# Substitutions in a nanobody against a MoaD/ThiS family protein

The starting design was a 122-residue nanobody (VHH), modelled with all three CDRs against loops and neighbouring strands of a bacterial MoaD/ThiS family protein.

Target sequence: MVKIRVAGIFSGLPMNELLEERYQAGDTPAALLGRLDKRKAVQRRFFSKVVKSGNGIFLLNGNRLELNDLKQKQLADGDEISVLSAIAGG

Starting nanobody: QVQLVESGGGSVQPGESLRLSCQASGRSFSSYHYAWYRQAPGKQRELVARIASDGLTGYGDSAWGRFTISRDNTRNTVYLQMTSLNVEDTAVYYCNGLRYRGSNPLDFEQYWGRGTQVTVSS

Predicted complex (target, then binder):
Amino acid sequence: MVKIRVAGIFSGLPMNELLEERYQAGDTPAALLGRLDKRKAVQRRFFSKVVKSGNGIFLLNGNRLELNDLKQKQLADGDEISVLSAIAGG
Amino acid sequence: QVQLVESGGGSVQPGESLRLSCQASGRSFSSYHYAWYRQAPGKQRELVARIASDGLTGYGDSAWGRFTISRDNTRNTVYLQMTSLNVEDTAVYYCNGLRYRGSNPLDFEQYWGRGTQVTVSS
């Protein structure tokens, strides 16, 4: 299982969710988040919208991922991804 | 520090309405974001509705078009108006309060109520 923390203000709405998704060999963050979007784990196209906005911050086990890393970095079983949005005033 | 107490649950027939209330105690009600979640037996807890401190609302798929969340900052109360209830709405409904302490979204306060049972059966 991979854990996914979604935290912050997204389109004006506060979120603090901890999701889980089954790990698949060869998973990248983009592939795993895409499966969450397909099953509407948050809402339709949530993660793809965060990526397109350019305002999201992505972490893998606490370490910053750049947008290109989302398609390139390989996940391991037990990893934690954080999808963060800045809080107003920051 | 903050306590949330839900009320207004009960047993109703399909098609009827209920209004849930969540009374918050403690300081700074107006600075918190609130939400309603529910959990039916054998199912994962799911978002029903959320309301930001500025009043912006969002709804989960199960609530769309039937439920309305609101807040009254003078009474420190959050409401969930539920209409057109069906048997699939049977669950324990939980009030949730959330406040960020600063600009880091991982630095937050979060509180849960004990829940109120809603049962829809013919």

Numbering runs sequentially along each chain and follows no antibody scheme. The binder's H33 in CDR1 and R50, A52 and L56 in CDR2 covered the target loop from G12 to M15, while R50 and framework residue Y37 reached target E17. CDR3 lay across target A7, G8, M15, N16, L84 and I87.

Structures and outcomes were computed, not measured, with each binding change reflecting how a model rated the variant's predicted interface. Each round began from the current lead, initially the starting design.

## Round 1: R50K, L98F, N104D and P105L

The binder's R50 touched target L13 and M15, hydrogen-bonded to the P14 backbone and formed a salt bridge with E17. In CDR3, L98 rested on target N16, N104 grazed I87, and P105 sat against A7, L84 and I87. With all four replaced, the variant came out far behind in the prediction. It could not be placed reliably on the target, and no single substitution could be blamed.

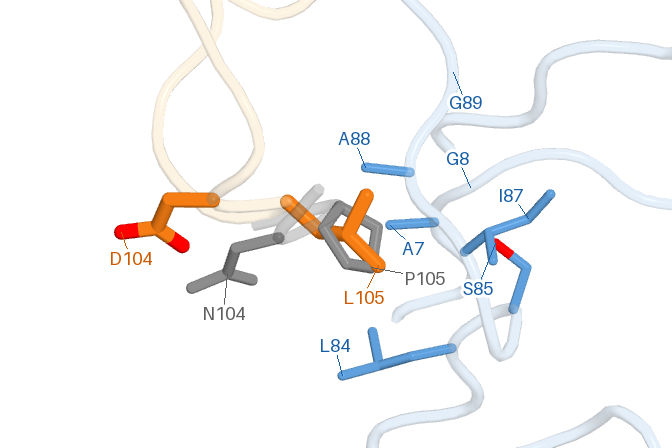
P105L and N104D are shown with old side chains in gray, new ones in orange and target residues, including A7, L84 and I87, in blue. Throughout, dashed lines are the polar contacts of just the one model drawn; the text counts only contacts that most of the models share.

## Round 2: S30R

S30R put a long, positive side chain at a CDR1 position that had no lasting contact with the target. Predicted binding was essentially unchanged. The arginine found no steady partner either, and serine was kept.

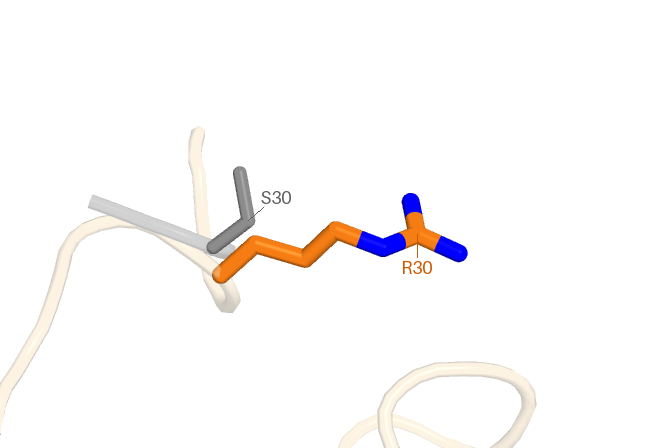
S30R is shown with no target residue near enough to draw.

## Round 3: Y100R

The binder's Y100, in CDR3, lay against target G8 and I87 and hydrogen-bonded to the backbone of G8 and M15. Arginine here was expected to hurt binding badly. No dependable pose emerged, but a flexible, charged chain was probably a poor substitute for a flat ring on this largely nonpolar patch.

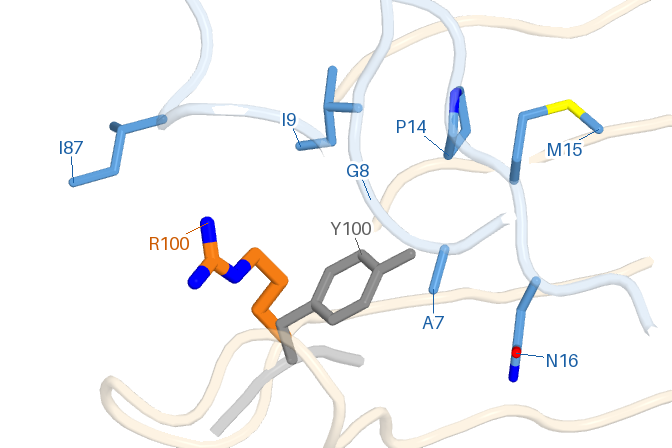
Y100R is shown among target G8, I9, M15 and I87.

## Round 4: G58I

G58I added a branched hydrophobic side chain in CDR2, where glycine only brushed target L13. The substitution was computed to be strongly unfavorable and left the binding mode uncertain. There may have been no room for isoleucine, or the backbone may have needed glycine's flexibility.

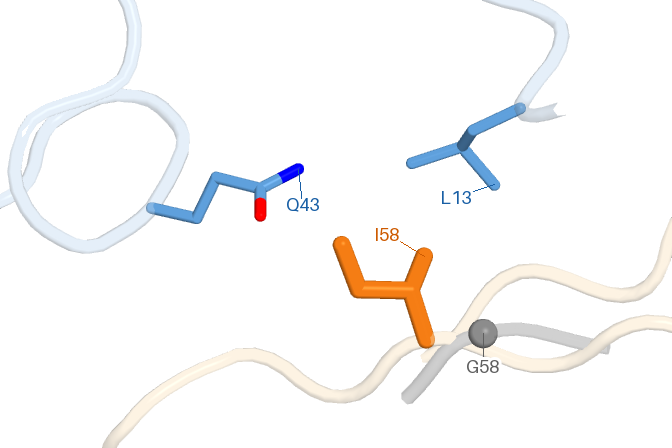
G58I is shown near target L13 and Q43.

## Round 5: G58V

Valine, one carbon smaller than isoleucine, replaced the same binder glycine at the edge of target L13. This variant was also predicted to bind far worse, again without a reliable placement. Both results suggested that the site could not accommodate a side chain branching close to the backbone.

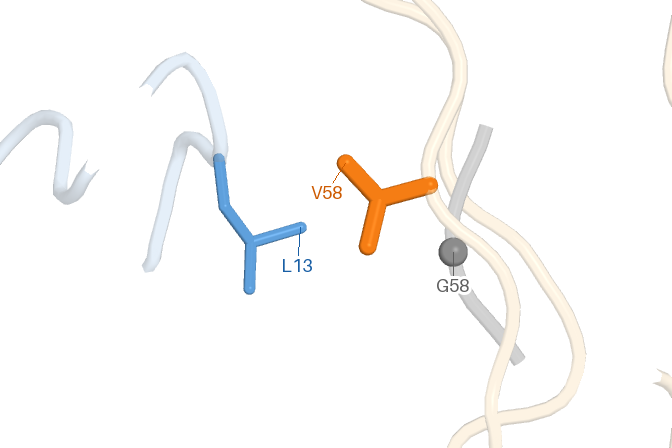
G58V is shown beside target L13.

## Round 6: Y100I

Y100I put an aliphatic side chain in place of the binder ring that met target G8, M15 and I87. It fell far behind in the prediction, and its contacts could not be assigned. Hydrophobicity alone seemed insufficient, perhaps because isoleucine lacks the reach and flat face of an aromatic ring.

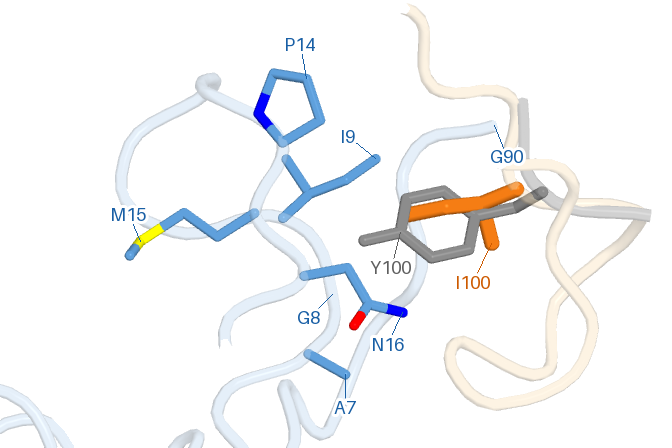
Y100I is shown with target G8, I9, P14 and M15.

## Round 7: L106A

The binder's L106, in CDR3, leaned on L84 in a target strand. Trimming it to alanine was expected to hurt considerably. The model settled on no clear arrangement, though a methyl group was plausibly too short to preserve the hydrophobic contact between the leucines.

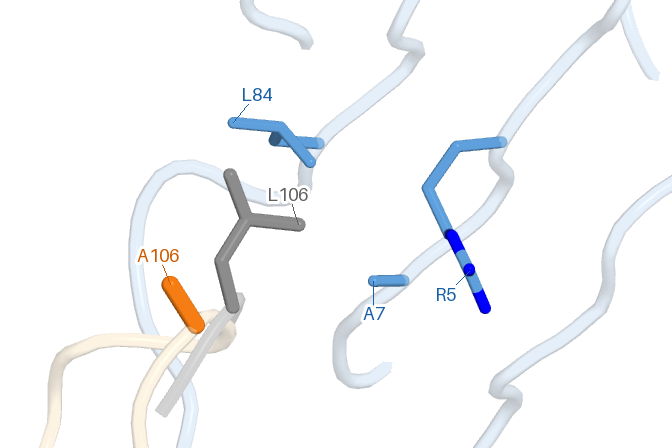
L106A is shown facing target R5, A7 and L84.

## Round 8: Y100F

Y100F removed only the hydroxyl from the binder tyrosine, which touched target G8 and I87 and hydrogen-bonded to the G8 and M15 backbone. The variant was predicted to bind better and replaced the starting design as the current lead.

F100 lost the hydrogen bonds but kept its contacts with G8 and I87 and added target I9. Elsewhere, binder D61 gained a salt bridge with target K40, L98 reached target P14, and L106 reached target R5. The ring appeared to be what mattered, and the hydroxyl may not have repaid the cost of burying a polar group.

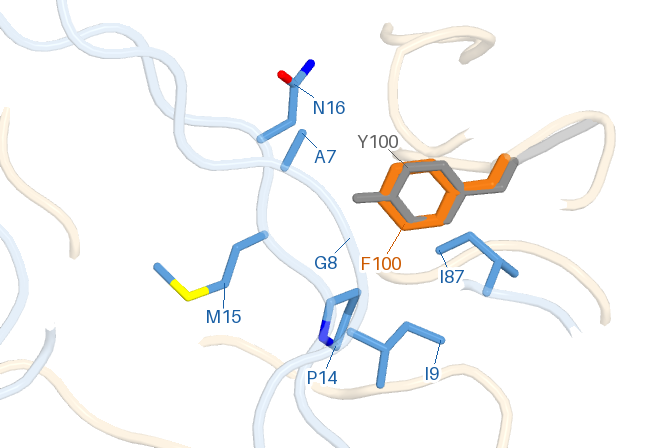
Y100F is shown among target G8, I9, M15 and I87.

## Round 9: L98S, F100M, S103Y and P105T

All four substitutions fell in CDR3. L98 had contacted target P14, M15 and N16, F100 had met G8, I9 and I87, and P105 had covered A7, L84 and I87. The binder's S103 shared a backbone-to-backbone hydrogen bond with target I87.

The combination was computed to be highly unfavorable and gave no trustworthy pose. Reshaping so much nonpolar surface probably disrupted the loop's fit, but the individual effects were not separable.

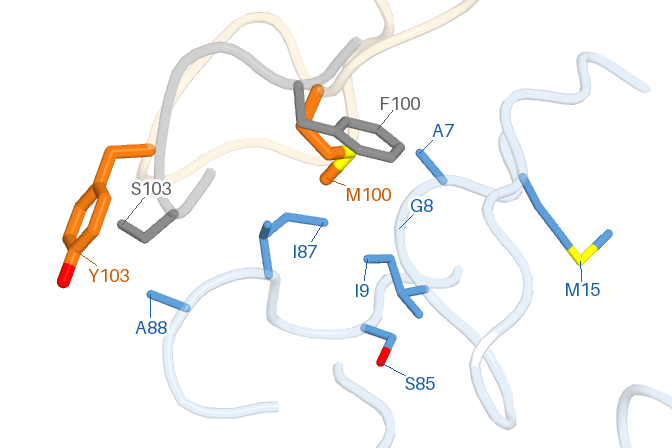
F100M and S103Y are overlaid on the earlier design's pose, near target G8, I9 and I87.

## Round 10: R50K

In the current lead, R50 touched target M15, hydrogen-bonded to the P14 backbone and paired with E17. Lysine, now introduced alone, came out ahead in the prediction and was carried forward with Y100F.

K50 kept the backbone hydrogen bond and lay along target L13, without the salt bridge. Binder P105 gained target G8, while A52 and L98 lost target P14 and L106 lost target R5. These contacts did not readily explain the gain, although the slimmer lysine may have suited the loop better. R50K now looked unlikely to have caused the round 1 result by itself.

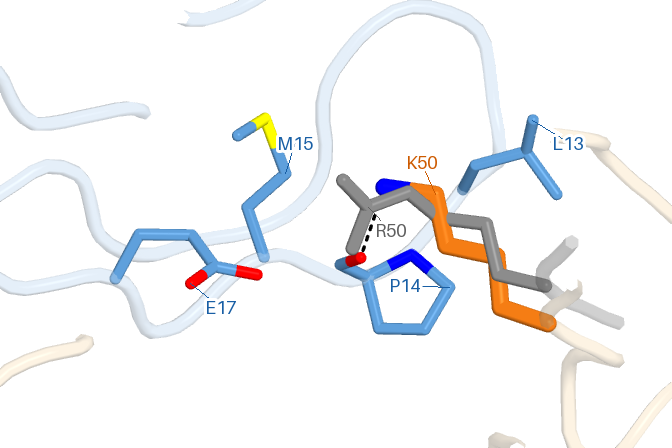
R50K is shown with target L13, P14, M15 and E17.

## Round 11: S31L, K50R, D54N and S103L

The binder's S31 and D54 had no steady partners, K50 met target L13 and the P14 backbone, and S103 was bonded to target I87 through their backbones. Changing them together was expected to hurt, so the current lead stayed.

R50 regained the E17 salt bridge but lacked the P14 hydrogen bond. L103 lost its backbone bond and only skimmed target I87, A88 and G89, while L31 and N54 made no stable contact. The result was consistent with a preference for lysine at 50, though the other substitutions could have contributed.

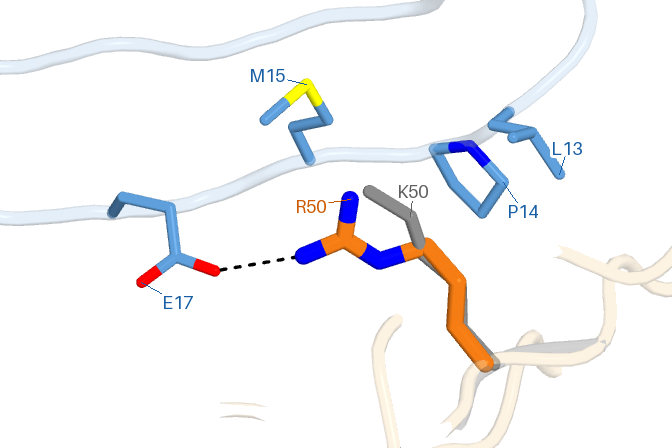
K50R is shown with target L13, P14, M15 and E17.

## Round 12: H33Y

H33Y enlarged the CDR1 ring that rested on target P14. The variant was predicted to bind worse. Y33 touched target I9 as well as P14, and binder L106 regained target R5, so the contacts gave no clear cause. The larger ring may have crowded the target loop.

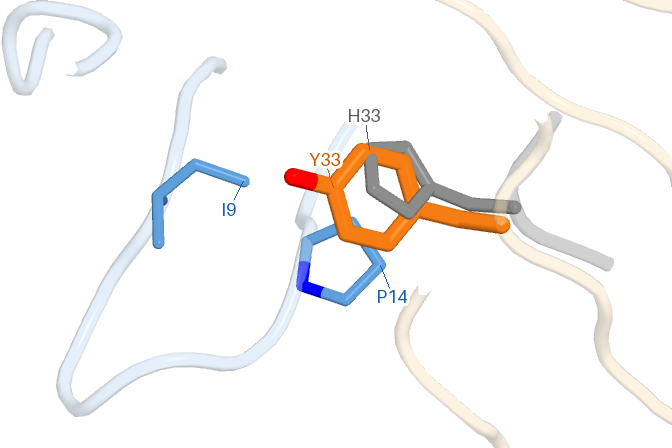
H33Y is shown against target I9 and P14.

## Round 13: F100Y, S103L, P105A and F108Q

In CDR3, F100 lay against target G8, I9 and I87, and S103 held the I87 backbone. P105 touched target A7, G8, L84 and I87, and F108 rested on N16. Replacing all four put the variant far behind in the prediction, with its position on the target unresolved. F100Y reversed an earlier gain and P105A removed a rigid, well-packed residue, but neither could be singled out.

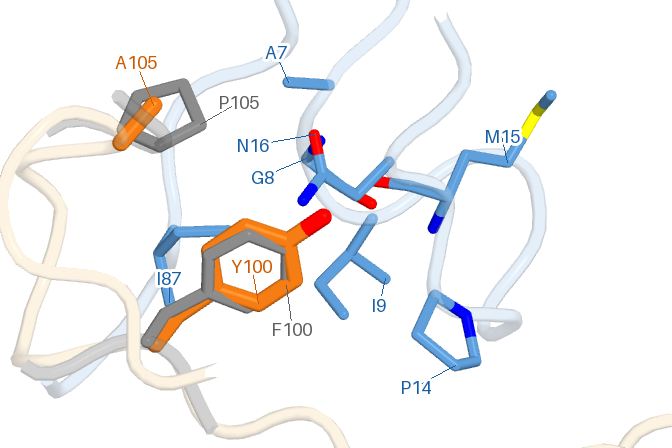
F100Y and P105A are overlaid on the earlier design's pose, near target A7, G8, I9 and I87.

## Round 14: H33F

Phenylalanine replaced the binder histidine on target P14, a change computed to be unfavorable. Like tyrosine, F33 contacted target I9 and P14, and binder L106 again reached target R5. Tyrosine's hydroxyl was therefore unlikely to explain round 12, and the site seemed to prefer histidine's smaller size or its ring nitrogens.

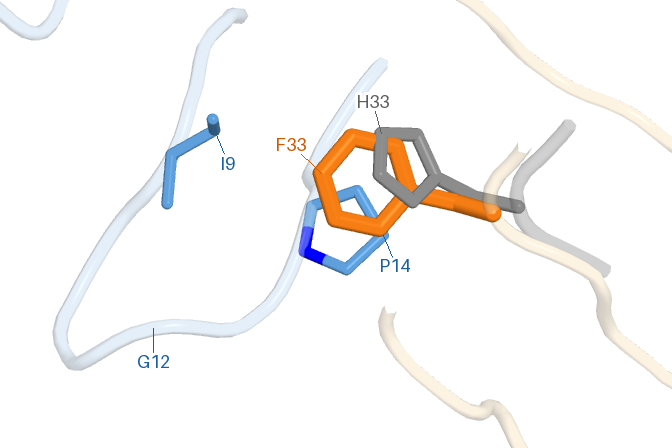
H33F is shown with target I9, G12 and P14.

## Round 15: D54S, F108H, E109D and Q110E

In CDR3, F108 rested on target N16 and Q110 hydrogen-bonded to it. Neither binder E109 nor D54, in CDR2, had a lasting target contact. Together the four substitutions were expected to help, and all entered the current lead.

H108 stayed against N16 and added a hydrogen bond to it, while E110 preserved the bond that glutamine had made. S54 grazed target G12, and D109 had no steady partner. Binder H33 also gained target I9, and L106 regained target R5. A polar ring plausibly suited the asparagine's amide, but F108H was not tested alone.

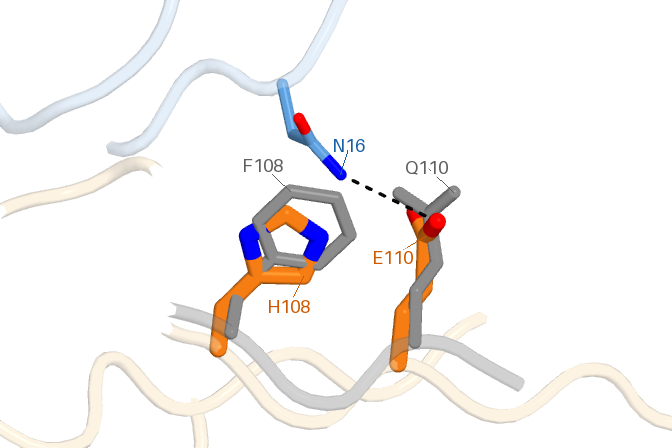
F108H and Q110E are shown around target N16.

## Round 16: L98D

L98D placed a negative charge where the CDR3 leucine lay against target N16. The variant was predicted to bind far worse. D98 did hydrogen-bond to N16, and binder K50 formed a salt bridge with target E17, but H33 lost target I9 and P105 lost target G8. Stripping water from a carboxylate may have cost more than the new bonds returned.

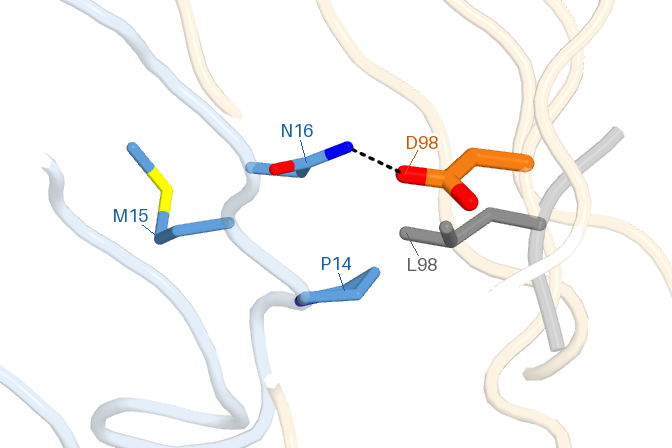
L98D is shown beside target P14, M15 and N16.

## Round 17: S28T

S28T added a methyl group to a CDR1 residue with no stable target contact. It came out about level in the prediction and was not kept. T28 likewise stayed out of the interface, and binder H33 lost its contact with target I9 to little apparent effect.

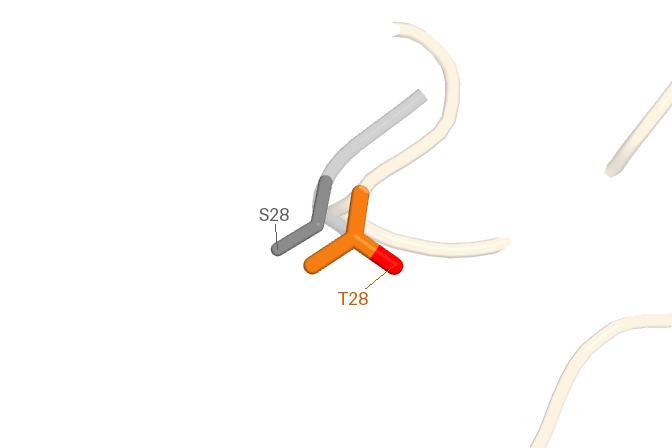
S28T is shown with no target residue within drawing range.

## Round 18: K50Y

The binder's K50 lay along target L13 and P14 and hydrogen-bonded to the P14 backbone. Tyrosine came out behind in the prediction. Y50 spread over target G12, L13 and P14 without that hydrogen bond, and binder L56 lost its contact with L13. The extra ring surface apparently did not compensate for losing lysine's amine.

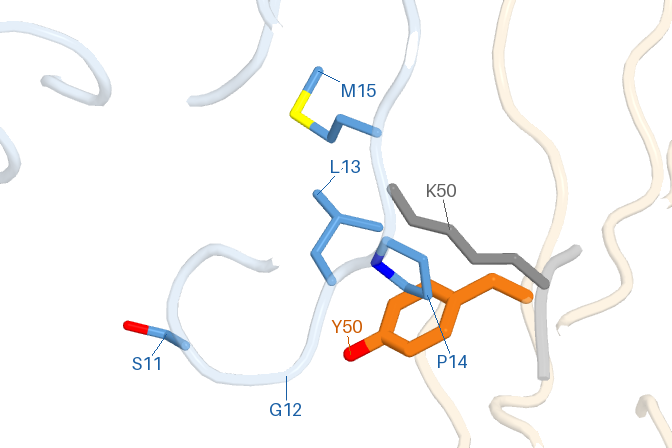
K50Y is shown along the target loop from S11 to M15.

## The final design

The best design was the lead from round 15, carrying R50K, D54S, Y100F, F108H, E109D and Q110E. It was predicted to bind far better than the start, with moderate confidence in the modelled interface.

Final nanobody: QVQLVESGGGSVQPGESLRLSCQASGRSFSSYHYAWYRQAPGKQRELVAKIASSGLTGYGDSAWGRFTISRDNTRNTVYLQMTSLNVEDTAVYYCNGLRFRGSNPLDHDEYWGRGTQVTVSS

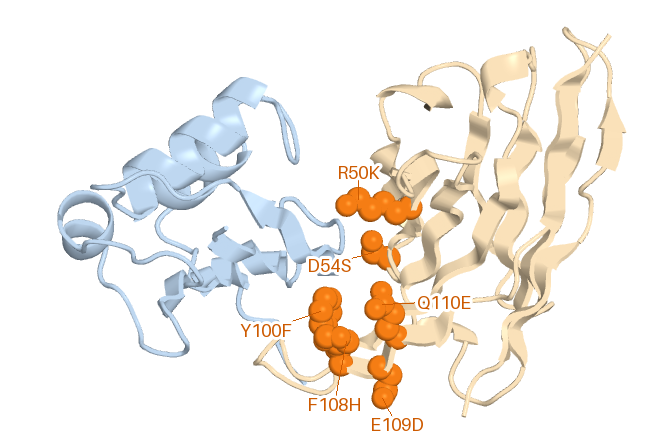
The whole final complex is shown with the target in pale blue, the binder in pale orange and side chains that differ from the start as orange spheres.

## What the predictions favored

The predictions favored a nonpolar CDR3 surface over target A7, G8, I9, L84 and I87. That meant phenylalanine at binder position 100 and leucine rather than alanine at 106. Binder P105 and the backbone of S103 completed this patch, though both were changed only in combinations.

Along the target's G12 to P14 loop, the preferred binder residues were histidine at 33 and lysine at 50, whose backbone hydrogen bond was retained while the E17 salt bridge proved dispensable. Around target N16, the model favored leucine over aspartate at 98 and, as part of a group, the hydrogen-bonding H108 and E110. Binder Y37 and L56 also made contacts but were never varied.

The predictions argued against branched side chains at binder position 58, larger rings at 33, tyrosine at 50, a negative charge at 98 and non-aromatic residues at 100. Substitutions at 28 and 30, outside the contact surface, made little predicted difference.